# Reviewing a minibinder against a DUF5655 domain-containing protein

The binder covers a stretch of β-strands and their bordering loops on a DUF5655 domain-containing protein from unclassified Nocardioides. The strands expose tryptophans, valines and histidines, while the loops contribute a tyrosine, glutamines and several arginines.

Target sequence: MSGAPAAPRTAEELFRADPAGLAAYRIVHEALVGWGGCEERVGRSQLGFRRARGFAWLWNPRQYLRHATADVVLTFALDHEVASPRIKQAVRTSPLHVVHHVELADPAVDLDPELLGWLHEAYDRA

Starting minibinder, 78 residues: MEEFSVAAKEPVEYDGKQGYEAEVYNDDGEIVLIIYLYKDESTGELKIEEVKPFEDLSEDDIKKIVEELKKKIREEYE

In silico complex, binder last:
Amino acid sequence: MSGAPAAPRTAEELFRADPAGLAAYRIVHEALVGWGGCEERVGRSQLGFRRARGFAWLWNPRQYLRHATADVVLTFALDHEVASPRIKQAVRTSPLHVVHHVELADPAVDLDPELLGWLHEAYDRA
Amino acid sequence: MEEFSVAAKEPVEYDGKQGYEAEVYNDDGEIVLIIYLYKDESTGELKIEEVKPFEDLSEDDIKKIVEELKKKIREEYE
Repeated sequence: MSGAPAAPRTAEELFRADPAGLAAYRIVHEALVGWGGCEERVGRSQLGFRRARGFAWLWNPRQYLRHATADVVLTFALDHEVASPRIKQAVRTSPLHVVHHVELADPAVDLDPELLGWLHEAYDRA
Repeated sequence: MEEFSVAAKEPVEYDGKQGYEAEVYNDDGEIVLIIYLYKDESTGELKIEEVKPFEDLSEDDIKKIVEELKKKIREEYE
């Protein structure tokens, strides 16, 4: 038997101690399935969603950011920067690839039609 | 041949230091690393305070990322 702890294999394992993260995952997962599905990549510390390339991620910022205000972040990639006070940070990683992140203080409220619309656009581009 | 994109957040003061929080992304747009830096008042140089990986990165990759990050911080905020 291995002496090393196992990495999470599912989104539920990744967010086991993060109720907000799990709530966000369930909402995002339902939306993505409705749009046609995608690959989930469960990392050590984040969940990635992928089609031809990665387009969205969920992660808990408390372990990483000293000034985090939420227990889960949705990150998504578009070919342009969205101008909205909801976007905590946008990072251009290549000419047509801008990564946005939104802290989700209350996923059931914050994952509204506007935010899901941006995620849908990211999904369609992937 | 991994390529990384680096974004630094605007400078903040904490614990009496001018500090920076930087996010590092791979080509897919996946965040791989958070880096905290501060400006050493005695030398004027940017120094690493903390490196928080989302995944294992080689020392060579981290070194290249840090040098690119220092360049970006000097260009954007200093």

All structures and outcomes here are computed, so every change in binding is a prediction rather than a measurement.

At the start, binder Y25 lies against target V91, T93 and V99, and binder F54 against target W59 and Y64. Binder D28 forms a salt bridge with target R50, as binder E49 and E50 do with target R66. Each trial makes one or more swaps in the template, meaning the best binder design so far.

## Trial 1: Y25R, G29A, E50K and P53M

With Y25R, G29A, E50K and P53M, the design ranks far lower than the start. No reliable complex emerges, so only the old contacts offer clues. Y25R puts a charge where a ring meets the target's valines, and E50K turns a partner of target R66 into a like charge. Either could be costly, but their effects cannot be separated from the other swaps.

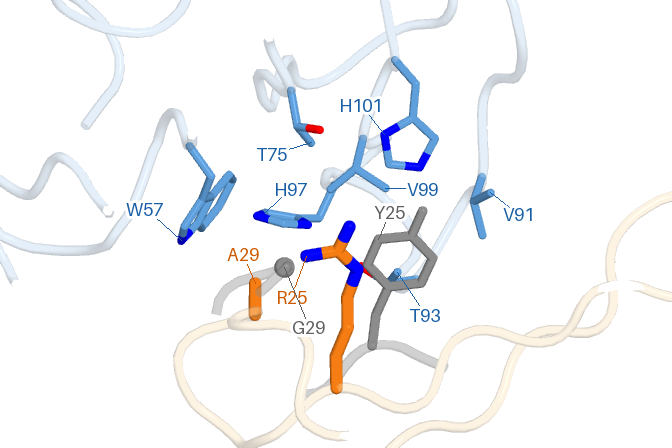
Y25R and G29A near target W57, V91, T93 and V99, with old side chains gray, new ones orange and target residues blue. Only one of the repeated predictions is pictured each time, with dashes for its possible hydrogen bonds; the description keeps to bonds found in a majority of the models.

## Trial 2: K9L, I31V and F54Y

Combining K9L, I31V and F54Y gives a much poorer predicted binder. In the template, binder I31 and F54 both rest on target W59, so shortening one and adding a hydroxyl to the other may disturb a shared fit. The variant's placement is too uncertain to confirm this.

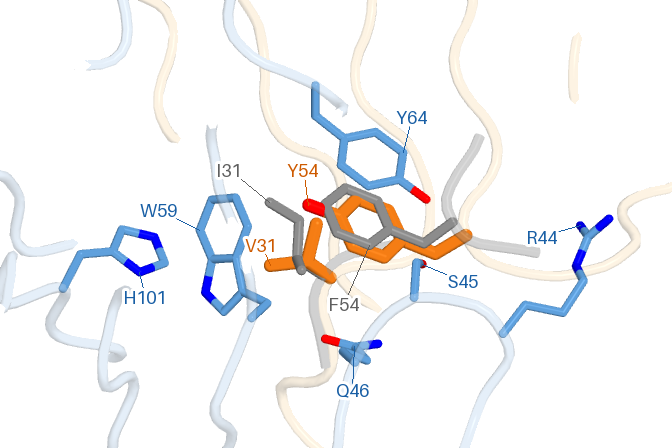
F54Y and I31V beside target Q46, W59 and Y64.

## Trial 3: A7L, D28T and E49P

After A7L, D28T and E49P, the design is inferior by the score, and its position on the target is unresolved. The swaps remove the acids paired with target R50 and R66 and add bulk against target V91. Proline, lacking a backbone NH, may also disrupt the binder strand it enters.

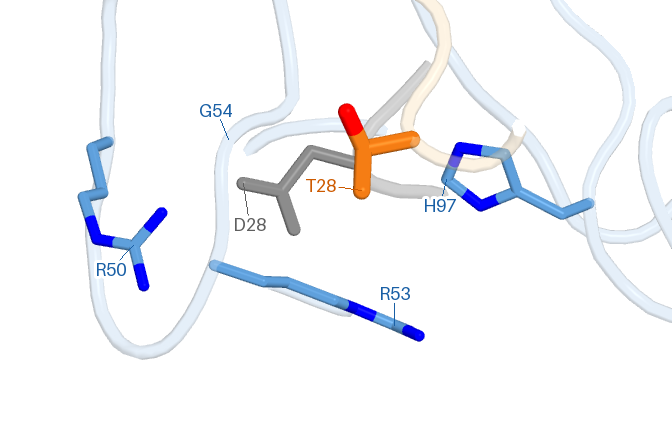
D28T with target R50, R53, G54 and H97.

## Trial 4: F54L

The loop swap F54L improves the modelled interface and enters the template. Leucine keeps the packing against target W59 and Y64, and its backbone gains a hydrogen bond to target S45. Binder Y25 and E30 gain bonds to target H101 and Q46 respectively, though binder P53 loses its bond to target Y64. The smaller hydrophobic side chain may let the loop settle more comfortably.

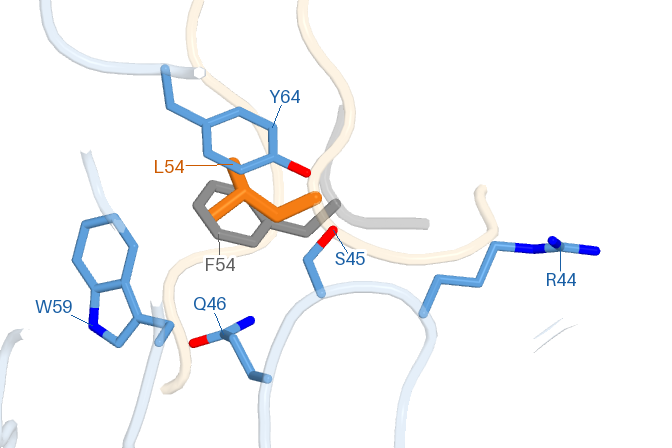
F54L among target S45, Q46, W59 and Y64.

## Trial 5: G29P

With G29P, the modelled interaction gets stronger, and the swap is carried forward. Glycine only grazes target W57, H97 and V99, whereas proline packs against these and target A77. Its ring plausibly fills unused space while stiffening the loop. Next door, binder D28 gives up contacts including a salt bridge to target R53, but gains a bond to the backbone of target G54.

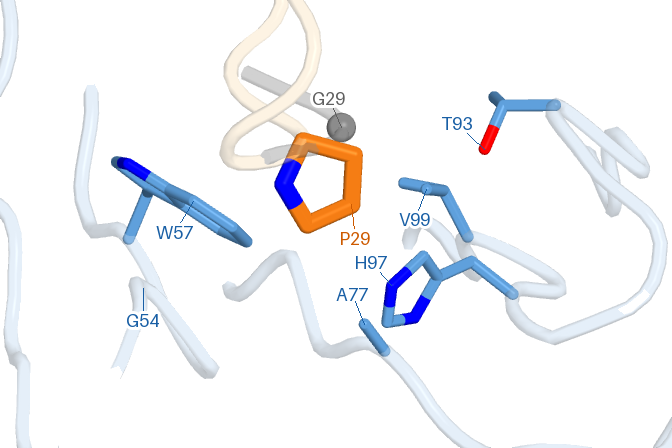
G29P facing target W57, A77, H97 and V99.

## Trial 6: E30R

E30R makes the modelled interface deteriorate sharply. Arginine still lies against target W57 and Q46 but lacks glutamate's hydrogen bond to Q46. Binder P29 also loses target A77, and binder E55 loses target G43 and R44. A long cation seems to unsettle both binder loops on this arginine-rich surface.

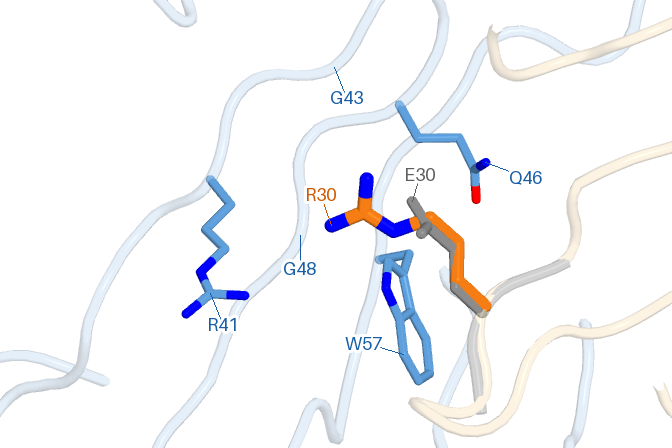
E30R near target R41, Q46 and W57.

## Trial 7: D28V

D28V yields a far poorer predicted binder. In the template, this loop aspartate pairs with target R50 and hydrogen-bonds to target R53 and G54. Valine keeps none of those bonds, and binder E30 loses its bond to target Q46. The site appears to need a polar side chain that can accept hydrogen bonds.

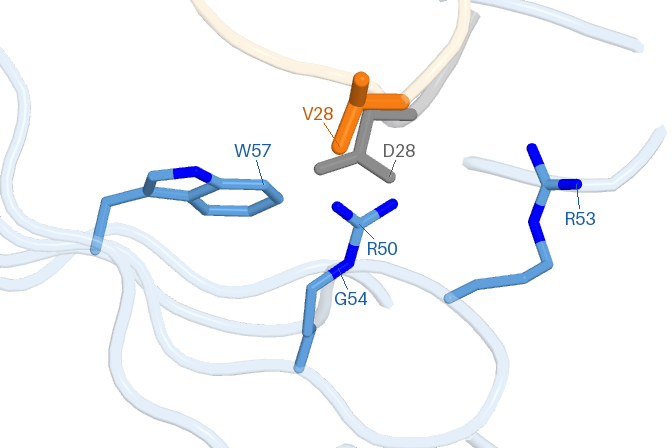
D28V alongside target R50, R53, G54 and W57.

## Trial 8: K52E

The strand swap K52E ranks lower than the template. Both side chains lean on target Y64, but only lysine can donate the hydrogen bond to the backbone of target Q63. That loss probably explains why an extra acid fails to help, despite the target's many arginines.

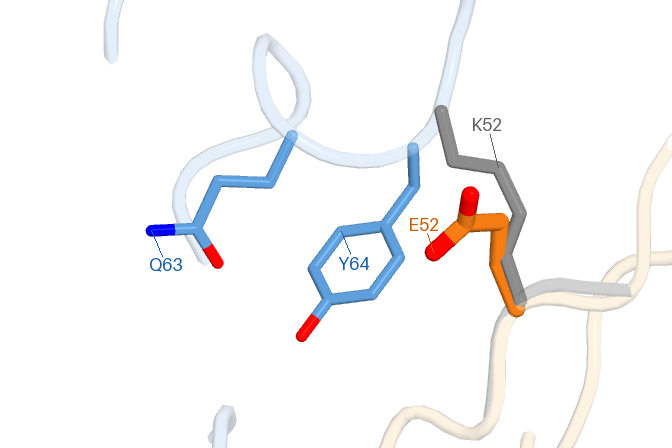
K52E next to target Q63 and Y64.

## Trial 9: K9P, E21K and E55S

Together, K9P, E21K and E55S make the modelled interaction much weaker. Binder K21 picks up a hydrogen bond to target Q89 as position 9 loses one. Serine, however, retains nothing of E55's packing on target G43 or its bonds to target R44 and Q46. Its short reach is a likely cause, though proline may contribute.

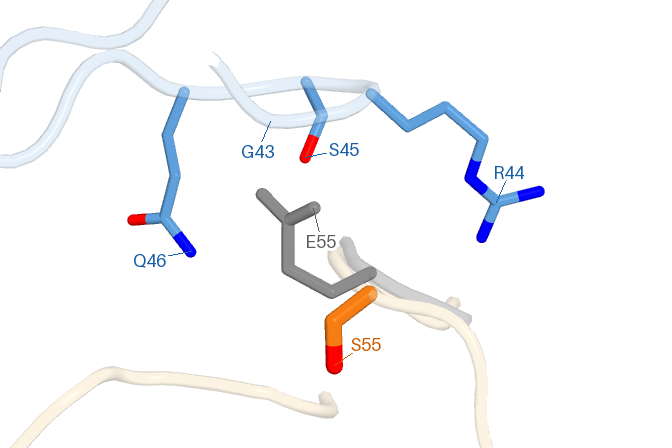
E55S beside target G43, R44, S45 and Q46.

## Trial 10: E23R, Y25E and Y36L

The design with E23R, Y25E and Y36L is far inferior by the score and has no dependable docked position. In the template, binder E23 and Y25 bond to target H101, and binder Y36 to the backbone of target Y64 and R66. Replacing both tyrosines removes rings that pack and hydroxyls that bond, which may explain the drop.

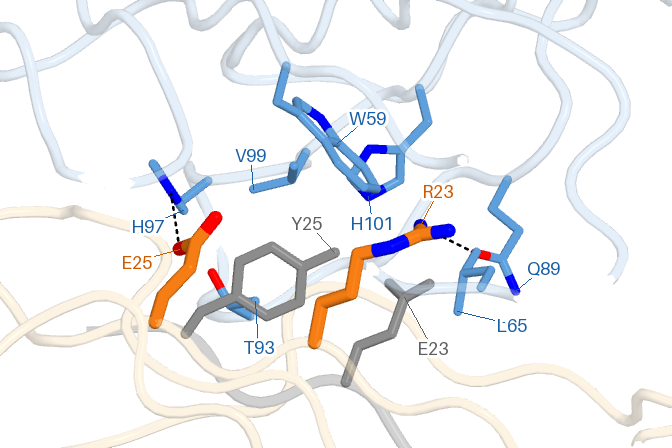
E23R and Y25E near target Q89, T93, V99 and H101.

## Trial 11: E23H

E23H leaves the ranking essentially unchanged and is not kept. Histidine loses the hydrogen bond to target H101 and only brushes that residue, L65 and Q89, while binder Y25 gains packing against H101. The acid at this strand position seems dispensable.

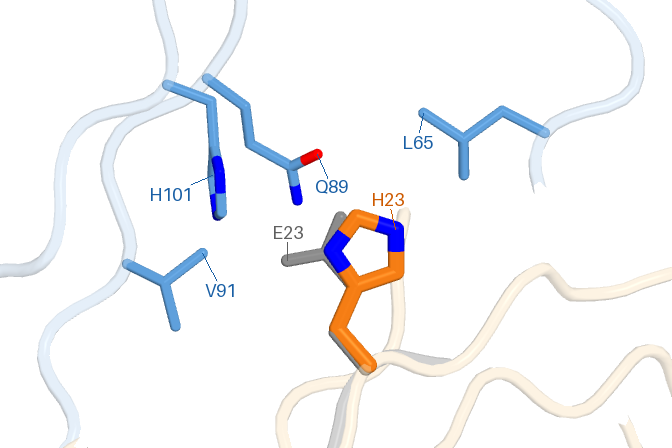
E23H with target L65, Q89, V91 and H101.

## Trial 12: D28N, E55W and D56W

With D28N, E55W and D56W, the modelled interface deteriorates markedly. Asparagine reduces the salt bridge with target R50 to a hydrogen bond. The tryptophans spread over the target around G43, but sacrifice binder E55's hydrogen bonds and binder D56's salt bridge to target R44. Added bulk apparently cannot replace these acids, even with a new salt bridge from binder E30 to target R41.

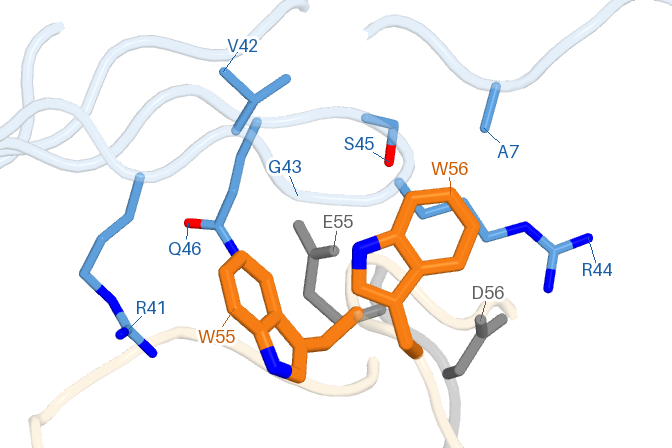
E55W and D56W by target R41, G43, R44 and Q46.

## Trial 13: Y25K

Y25K alone produces a much poorer predicted binder, for which no trustworthy complex is obtained. Tyrosine covers target V91, T93 and V99 and bonds to target H101. A flexible, charged lysine presumably cannot stand in for that broad ring, which also fits the earlier combinations containing Y25R and Y25E.

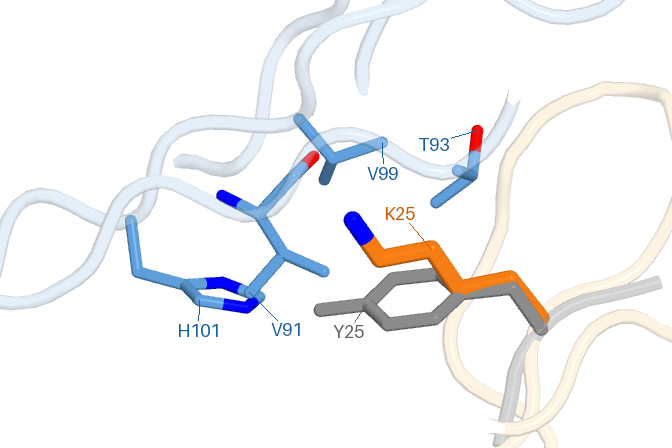
Y25K, laid onto the template's pose, with target V91, T93, V99 and H101.

## Trial 14: S5T, V12F and I31L

The combination of S5T, V12F and I31L ranks higher and becomes the template. Threonine preserves serine's contacts with target T93, leucine keeps the backbone bond to target Q46 and the packing on target W59, and phenylalanine just reaches target H67. Binder P29 gains contact with T93, while binder Y36 loses its bond to target Y64. These small shifts do not clearly explain the gain.

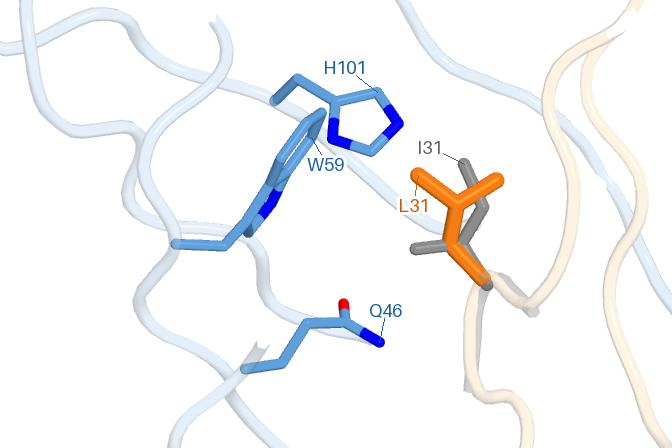
I31L beside target Q46, W59 and H101.

## Trial 15: F4Y, E23K, K64E and V66I

F4Y, E23K, K64E and V66I give a better predicted binder, and all are retained. Only position 23 makes steady contact. Glutamate there bonds to target Q89 and H101 in the outgoing template, while lysine keeps the Q89 bond and packs against both. Binder Y14 and I34 also gain packing on target R66 and W59 respectively. E23K is the obvious candidate, but the loop swap F4Y and the two helix swaps could act indirectly.

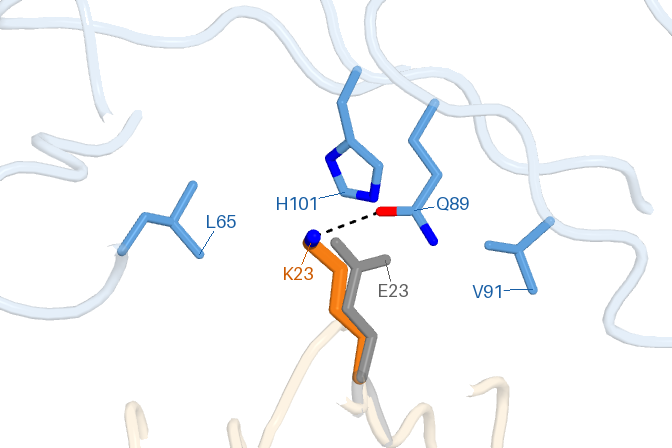
E23K among target L65, Q89, V91 and H101.

## Trial 16: K9R, I34F and E50Y

The modelled interaction gets far weaker with K9R, I34F and E50Y. Phenylalanine adds target Y64 to isoleucine's contacts with W59 and L65, but arginine loses touch with target Q89 and tyrosine forfeits the salt bridge to target R66. Other contacts along the binder's strands shift too, so lost charge pairing and crowding are both plausible causes.

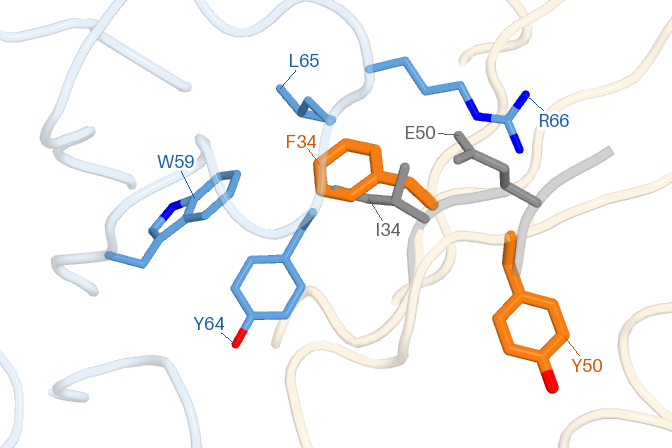
I34F and E50Y near target W59, Y64, L65 and R66.

## Trial 17: K9F, E49F and L54Y

K9F, E49F and L54Y leave the design far inferior by the score. Position 9 loses target Q89, and position 49 no longer forms a salt bridge with target R66. Tyrosine keeps leucine's contacts, yet binder I34 parts from target W59. A ring at 54 may fit less well, in line with the earlier swaps there, but its share is not isolated.

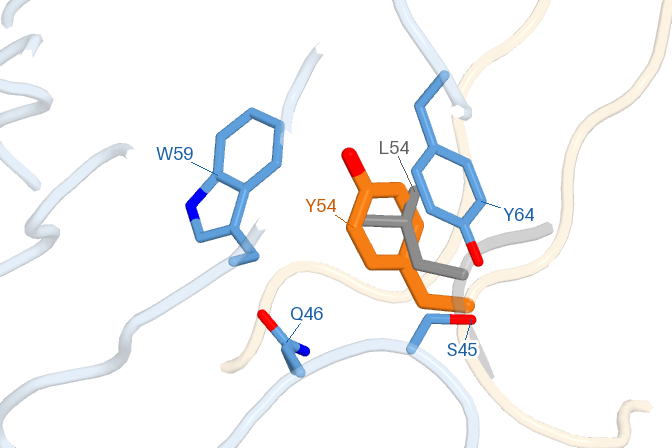
L54Y against target S45, Q46, W59 and Y64.

## Trial 18: P53H

P53H ranks about level with the template, which stays in place. Proline scarcely meets target Y64, and histidine adds only a glancing contact with target R44. Some contacts disappear elsewhere, including the bonds from binder E30 to target Q46 and binder K52 to target Q63. Those bonds alone may therefore not explain the costs of E30R and K52E.

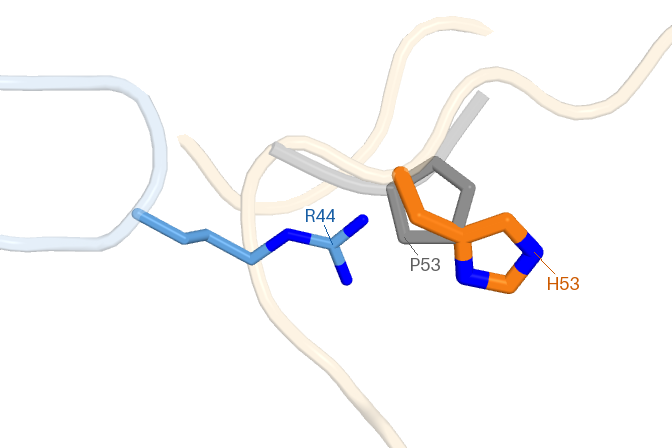
P53H near target R44.

## The design with F4Y, S5T, V12F, E23K, G29P, I31L, F54L, K64E and V66I

The best design is the template from trial 15. It ranks far higher than the start, and its interface is predicted with confidence.

Final sequence: MEEYTVAAKEPFEYDGKQGYEAKVYNDDPELVLIIYLYKDESTGELKIEEVKPLEDLSEDDIKEIIEELKKKIREEYE

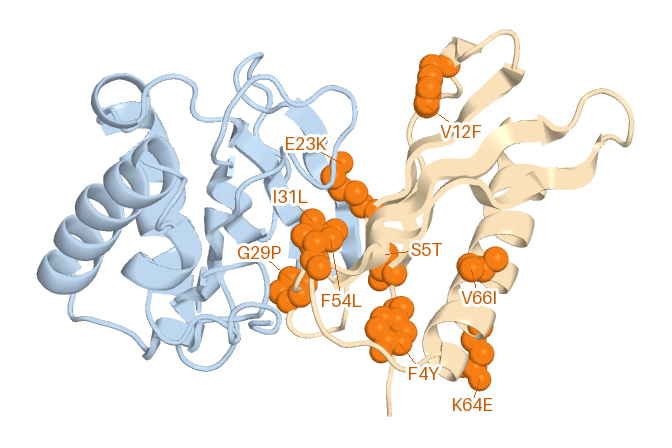
The whole final complex, with the target pale blue, the binder pale orange and side chains that differ from the start as orange spheres.

## What this target wants from a binder

Over the target's strands, the predictions favor closely fitted, largely nonpolar side chains. The clearest cases are binder tyrosine 25 on target V91, T93, V99 and H101, binder proline 29 against target W57 and its neighbours, and binder leucine 54 on target W59 and Y64. Binder L31 and I34 complete the cover of W59, though neither is tested alone.

Around this patch, the predictions favor acids with specific partners. Single swaps support binder D28, paired with target R50, and binder E30, beside target Q46. Evidence from combined swaps suggests keeping binder E49 and E50 at target R66, and binder E55 and D56 at the target's R44 loop. Lysine suits binder position 52, near the backbone of target Q63, and is accommodated at 23. Positions 23 and 53 both tolerate histidine.

The changes to avoid, by these predictions, are a charge at binder position 25, valine at 28, charge reversal at 30 or 52, and an aromatic ring at 54. Every combination that trades the bordering acids for aromatics also ranks far lower, even where it adds packing.